# Reading the interface between a minibinder and an Imperialibacter HPt protein

The target is an HPt domain-containing protein from Imperialibacter, and the sequence used here may cover just one domain of it. The binding site is mostly helical, with a few loop residues, and offers a mix of aliphatic, aromatic and charged side chains.

Target sequence: MTSTNFSQVLQLGEGDEAFINTFIEQSTGELANYLSCIKEGIETKNLYWLNFIKHKSKTLLELLSDEMTSKKISTISELASQGQWELDHQLESLEKEIYQLIENIKTQLQTQEV

The binder is an 80-residue helical minibinder, starting from: MTEEEILEKARKLFADPSDVNELLIYLKMLKAGFTEMLRRALAEDREYVEENKNSTSRGIANHRAAFEVIIPIIEAGLRQ

Co-folded model of the target and the binder:
């Protein structure tokens, strides 16, 4: 099992169960939205939208210590900025990473509340 | 102004609720002492605002406007 590092999120919450529950709900929803927006940005060749999602995602992914997901998002923006818009492999790889991260948040962070 | 008063004002002001959530996270970072991570986040927020200051995209403009409010609030907290 590759676990996401939740120590920073737990420190941030300081035992505040309401914050942790809000974080789980909001972060998983935001991750799914990042993926949807990146798909749209690629389909429409919208570099500004890709850079927007790269920016919006950075703090959340740093809190989760998820360097791999962050690198995959940055790589998509970098390639698009160079004129490469055939990004099916990169998008598929990102999609798998994001769904795994969402699952890890739901299963691993919730179990620490009990 | 309290954290809850700041968030309530942000809920009324920001078009994108994810920006309210980002402000919440930044306020928690202030309280928990994550100042280095927060300063990096604000520096990147400032870069983003400047790089996109002329964008007419509605989503980008809404995000930019939110950070124009968030940045000074958090900077003031970091000076305390």
């Amino acid at each position: 099992m590759t676990s996401t590092n939740f120590s920073q999120v737990l420190q941030l919450g300081e035992g505040d169960e309401a914050f942790i529950n809000t974080f789980i709900e909001q972060s998983t929803g935001e991750l799914a939205n990042y993926l949807s927006c990146i798909k749209e940005g690629i389909e429409t060749k919208n570099l500004y939208w890709l850079n927007f999602i790269k920016h919006k995602s950075k703090t959340l992914l740093e809190l989760l210590s998820d360097e791999m997901t962050s690198k995959k998002i940055s790589t998509i923006s970098e390639l698009a900025s160079q004129g490469q818009w055939e990004l099916d492999h990169q998008l598929e790889s990102l999609e798998k990473e994001i769904y795994q991260l969402i699952e890890n948040i739901k299963t691993q962070l919730q179990t620490q509340e009990v | 102004m309290t954290e809850e008063e700041i968030l309530e004002k942000a809920r009324k002001l920001f078009a994108d609720p994810s920006d309210v959530n980002e402000l919440l996270i930044y306020l928690k970072m202030l309280k928990a002492g994550f100042t280095e991570m927060l300063r990096r986040a604000l520096a990147e927020d400032r870069e983003y605002v400047e790089e996109n200051k002329n964008s007419t995209s509605r989503g980008i403009a809404n995000h930019r406007a939110a950070f124009e409010v968030i940045i000074p609030i958090i900077e003031a907290g970091l000076r305390q």

Every structure and binding outcome below is a prediction from a modeled interface, with nothing measured. Each round edits the baseline, meaning the best design so far. Edits always refer to the binder, and target residues are marked as such.

## Helices 2 and 3 and the loop between them

Round 1 is D19Q+Y48R. Binder D19, on helix 2, forms a salt bridge with target K56, while binder Y48, on helix 3, rests against target F52 and H55. The resulting design is predicted to bind more loosely than the baseline. It has no reliable pose, so any explanation is an inference: glutamine gives up a charge pair, and arginine puts a flexible cation where a ring met other rings. Either could be responsible.

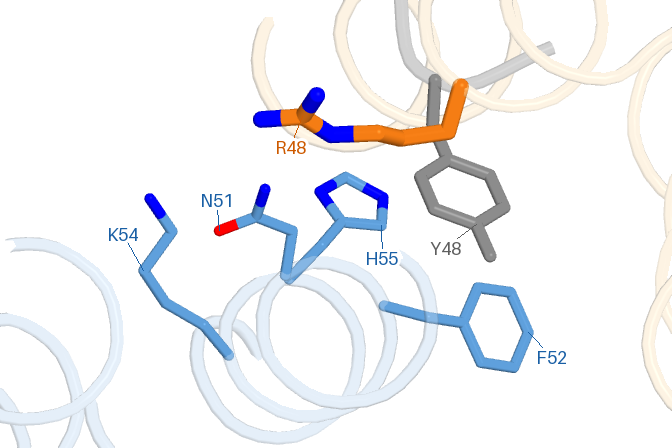
Y48R beside target N51, F52, K54 and H55, with the old side chain in gray, the new one in orange and target residues in blue. In every panel, a dashed line is a polar contact in that particular model; only those that persist from model to model count as bonds in the text.

Round 2, Y26S+M29S, changes neighbors on helix 2. Y26 lies against target T59, and M29 against target L12 and L63. Relative to the baseline, the pair lowers predicted affinity. The variant cannot be placed with confidence, but serine is small and polar, so it probably leaves uncovered a surface that the larger side chains buried.

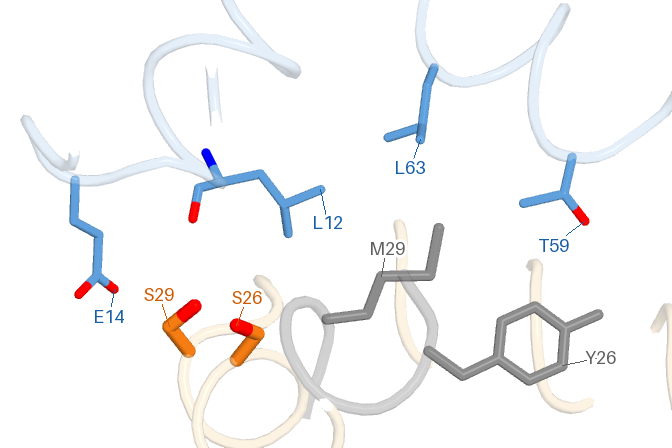
Y26S+M29S laid onto the earlier design's pose, with target L12, E14, T59 and L63.

Round 3 makes the single edit F34T in the loop after helix 2, where the phenylalanine contacts target Q8, Q11 and L63. The affinity prediction is a decline from the baseline. No dependable geometry emerges, though a short, branched threonine seems unlikely to span the surface that the ring covers.

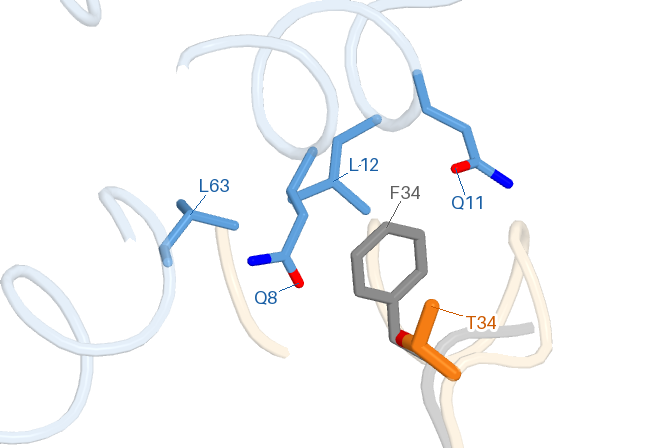
F34T with target Q8, Q11, L12 and L63.

Round 4 tests R40A+D45H on helix 3. R40 makes a salt bridge with target E62, and D45 hydrogen-bonds to target H55. This design is expected to bind about as tightly as the baseline, and the edits are not carried forward.

Neither new residue keeps a steady contact. Binder H63 also loses its contacts with target H55 and K56, while binder E44 gains a hydrogen bond to target H55 and binder M29 reaches target T59. The original polar contacts may be worth little, since water competes for such groups, or the new contacts may compensate.

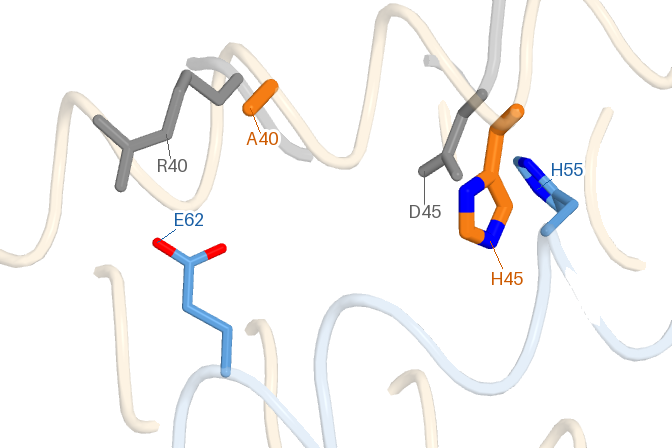
R40A+D45H with target H55 and E62.

Round 5 is K31L, at a helix 2 lysine that only grazes target E14. The edit lowers modeled affinity against the baseline. There is no trustworthy pose, and so faint a contact does not explain the result. A positive charge near the target's acidic loop may help even without a salt bridge.

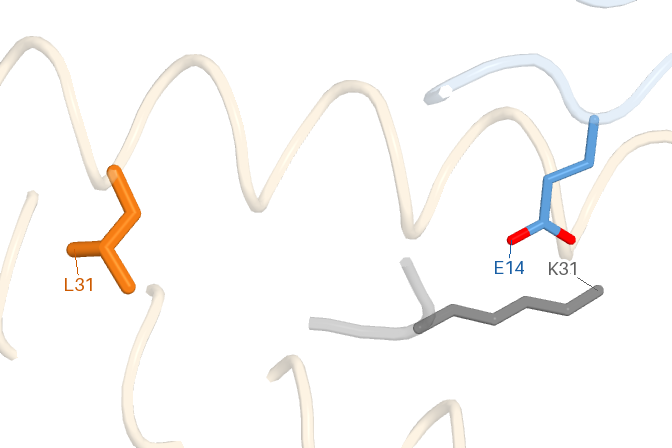
K31L laid onto the earlier design's pose, with target E14.

Round 6 combines I25E+E44Y. I25 lightly brushes target L12 and L63, while E44 lies along target K58 and pairs with its charge. The computed result is a drop in affinity from the baseline, with the binding geometry left uncertain. Plausibly, glutamate is costly to strip of water beside leucines, and tyrosine cannot replace the salt bridge. The round does not separate these effects.

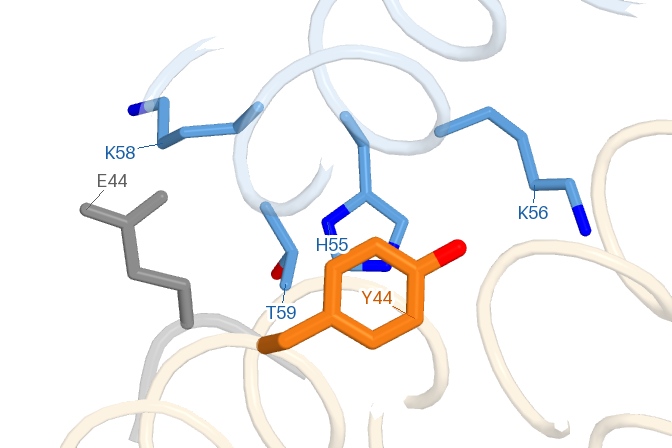
E44Y laid onto the earlier design's pose, with target H55, K56, K58 and T59.

## Around target L12 and L63

Round 7 is F34Y, returning to the ring that meets target Q8, Q11 and L63. The variant is a looser predicted binder than the baseline, and its contacts cannot be assigned reliably. Tyrosine adds only a hydroxyl, which may lack room or a hydrogen-bond partner. Together with F34T, this suggests a preference for a large, fully nonpolar side chain.

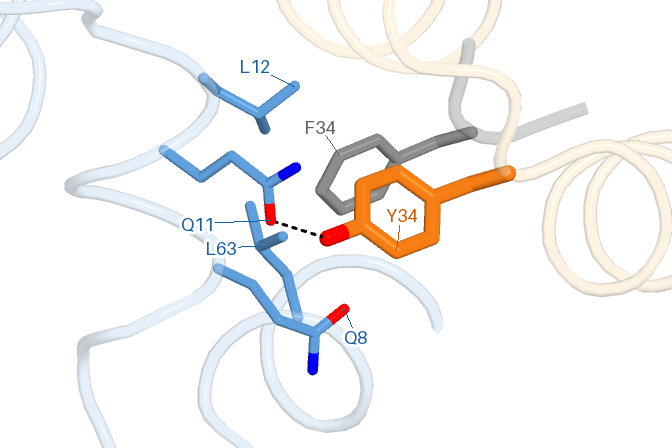
F34Y with target Q8, Q11, L12 and L63.

Round 8 tries M29W, at the methionine touching target L12 and L63. Compared with the baseline, it reduces predicted affinity, and no convincing pose is found. A rigid indole may be too bulky for a space to which a slim, flexible methionine can adapt.

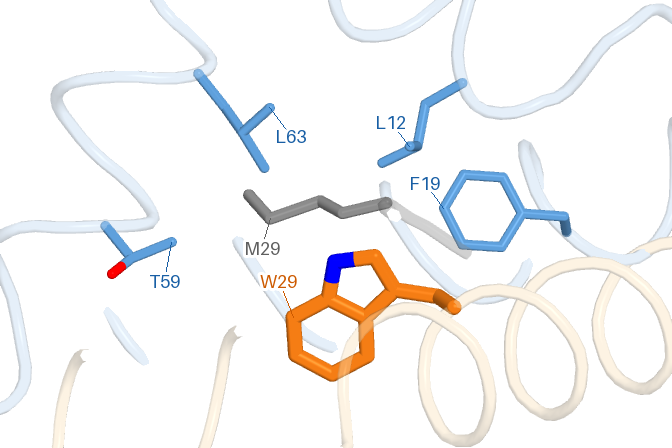
M29W laid onto the earlier design's pose, with target L12, F19, T59 and L63.

Round 9 is M37V+R40H. On helix 3, M37 sits against target E62 and L63, and R40 pairs with that same glutamate. The prediction is a decline in affinity, so the starting design remains the baseline. The new contacts are unresolved. Because round 4 tolerates losing R40, the shorter reach of valine is the likelier cause, although histidine could carry its own penalty.

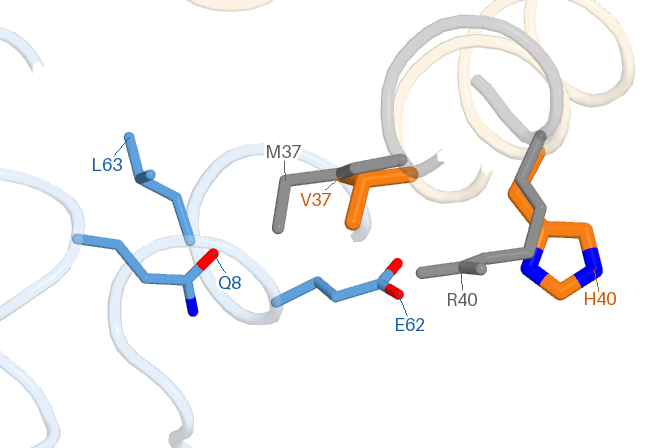
M37V+R40H with target Q8, E62 and L63.

## Along the target surface from N46 to L63

Round 10 evaluates Y48F+S57Q. Binder Y48 contacts target F52 and H55, while S57, in the loop before helix 4, has no steady partner. The result is predicted to bind far more tightly and becomes the new baseline.

F48 keeps the same partners, and Q57 just reaches target N46, Y48 and W49. Binder I60 gains contact with target W49, while binder H63 loses its packing against target K56. Dropping the hydroxyl may make the ring easier to bury, and the longer glutamine may extend the interface. Neither edit is tested alone, and these modest contact changes do not fully explain so large a gain.

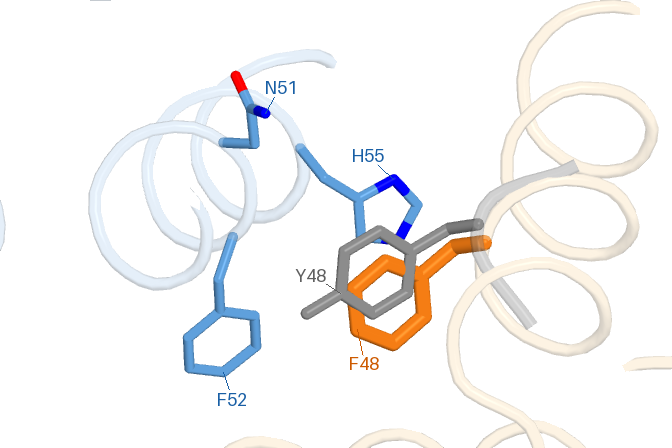
Binder Y48F with target N51, F52 and H55.

Round 11 is E22Y+S55N. E22, initially paired with target K56, hydrogen-bonds to target T59 in the current baseline, and loop residue S55 has no stable contact. The pair raises predicted affinity, and both edits are carried forward.

Y22 lies against target K56 and hydrogen-bonds to its backbone and to target Y34, while N55 skims target Y48. Binder F34 picks up contact with target L63. Meanwhile, binder D19 loses its salt bridge to target K56, and binder N21 and H63 lose hydrogen bonds to target E30 and H55, respectively. Tyrosine's combination of packing surface and a bonding hydroxyl could outweigh those losses, though N55 may share the credit.

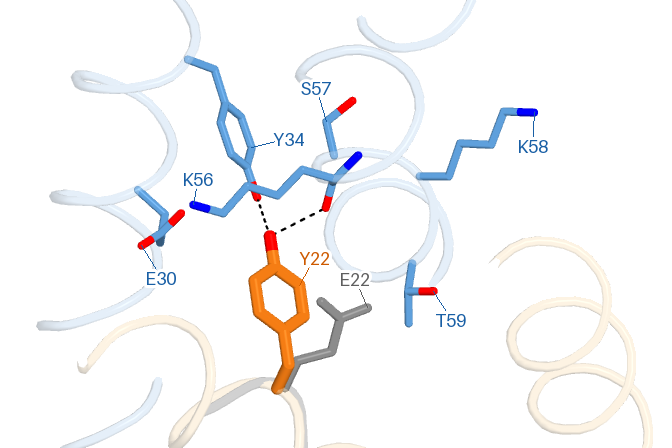
E22Y with target E30, Y34, K56, S57, K58 and T59.

Round 12 makes the edit M37I, where methionine spans target E62 and L63. The affinity prediction is a steep decline from the baseline. I37 still touches target E62 but no longer reaches L63. New polar contacts, from binder Y26, D45 and H63 to target T59, K58 and H55 respectively, do not make up the difference. Isoleucine, like the valine in round 9, branches near the backbone, which suggests that this position needs reach as well as hydrophobicity.

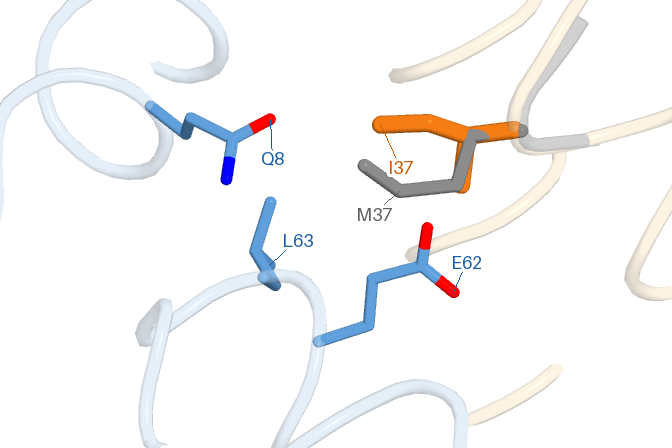
M37I with target Q8, E62 and L63.

Round 13 is F48S+I60Y. F48 rests on target F52 and H55, and I60, on helix 4, nestles against target Y48, W49 and F52. This design is modeled as a far looser binder than the baseline. S48 retains only target H55, and Y60 only target F52, although binder N55 now packs against target Y48 and binder Q57 hydrogen-bonds to target N46. Poorer coverage of the aromatic patch is the likely cost, and either edit could contribute.

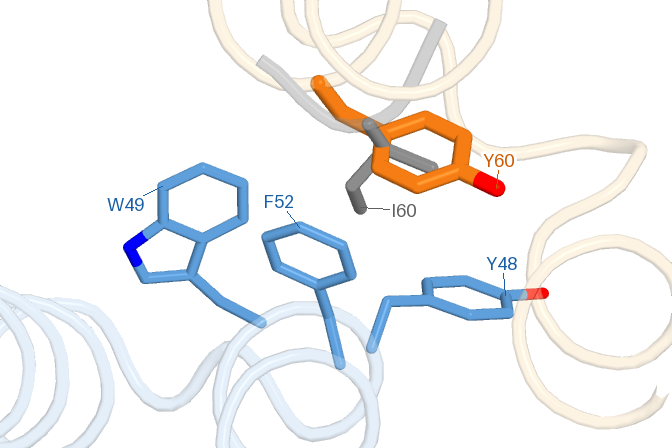
I60Y with target Y48, W49 and F52.

## The binding face of helix 2

Round 14 tries N21F, at an asparagine that leans on target Q26. The edit raises predicted affinity and joins the baseline. F21 contacts target F23, Q26 and S27. Nearby, binder Y22 gains packing and a hydrogen bond with target E30, and binder I25 settles against target L12. The ring probably fills space that asparagine leaves open, at little cost because the old hydrogen bond to target E30 is already gone.

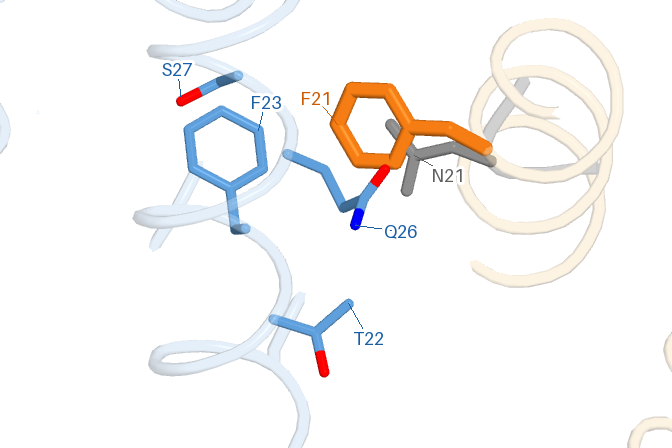
N21F with target T22, F23, Q26 and S27.

Round 15 combines F21R+Q57R. F21 covers target F23, Q26 and S27, while Q57 by now hydrogen-bonds to target N46 and lies against target W49. The computed outcome is a large fall in affinity from the baseline, with no pose firm enough to interpret. Arginine may be a poor substitute for the buried ring, for the neutral amide, or for both.

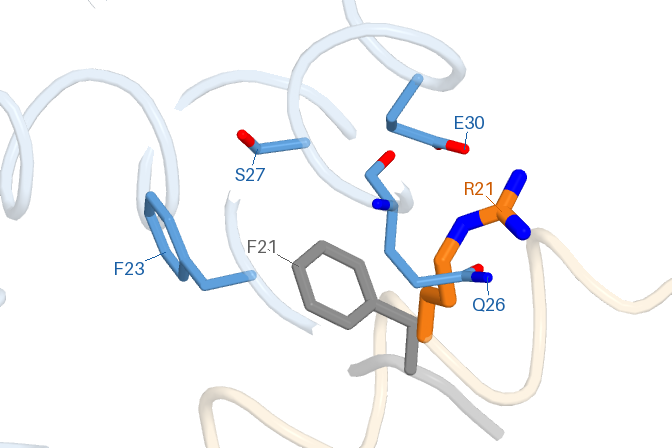
F21R laid onto the earlier design's pose, with target F23, Q26, S27 and E30.

Round 16 is M29K, at a methionine now touching target L12 and T59. The variant is expected to bind far more loosely than the baseline. K29 makes no lasting contact, binder A32 loses target L12, and binder Y22 loses its hold on target E30. Lysine resembles methionine in length and flexibility, so its charge is the likely problem. The serine and tryptophan variants suggest that size matters here too.

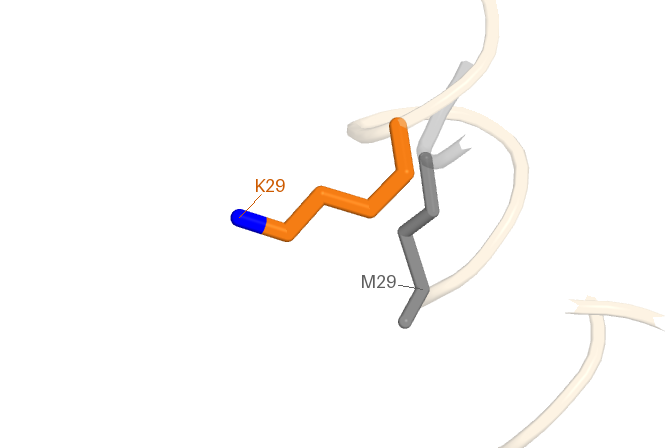
M29K, with the old binder laid onto the new pose and no target residue close enough to be drawn.

## The whole interface

The best design comes from round 14. It carries N21F+E22Y+Y48F+S55N+S57Q, has a confidently modeled interface, and is predicted to bind far more tightly than the start.

Final sequence: MTEEEILEKARKLFADPSDVFYLLIYLKMLKAGFTEMLRRALAEDREFVEENKNNTQRGIANHRAAFEVIIPIIEAGLRQ

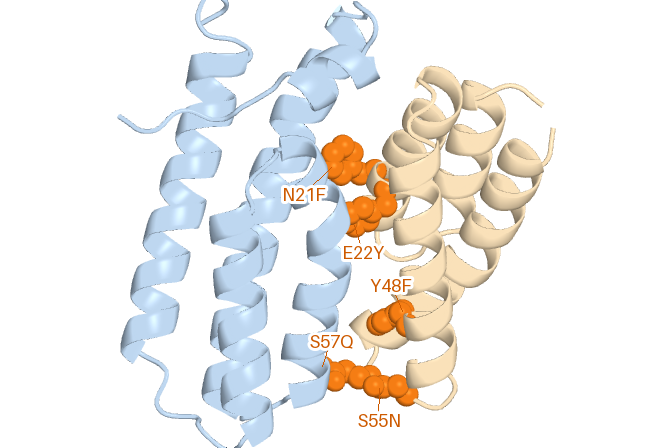
The final complex, with the target in pale blue, the binder in pale orange and side chains that differ from the start as orange spheres.

The predictions favor closely fitted nonpolar side chains around target L12, F19, F23 and L63. On the binder, that means phenylalanine at 21 and 34 and unbranched methionine at 29 and 37, supported by L24, I25, K28 and A32. At the target's aromatic patch of Y48, W49, F52 and H55, they favor binder F48 and I60, with a neutral Q57 at the rim. Between these regions, binder Y22 supplies both packing and hydrogen bonds. The preferences at 22, 48, 57 and 60 rest on paired edits and are less certain.

Some polar contacts, including those of binder R40 and D45, appear replaceable, although lysine is preferred over leucine at 31. The predictions argue against charge or a very different size at binder position 29, branching near the backbone at 37, and hydroxyl-bearing side chains at 34. More tentatively, they disfavor charge at 21, 25 and 48.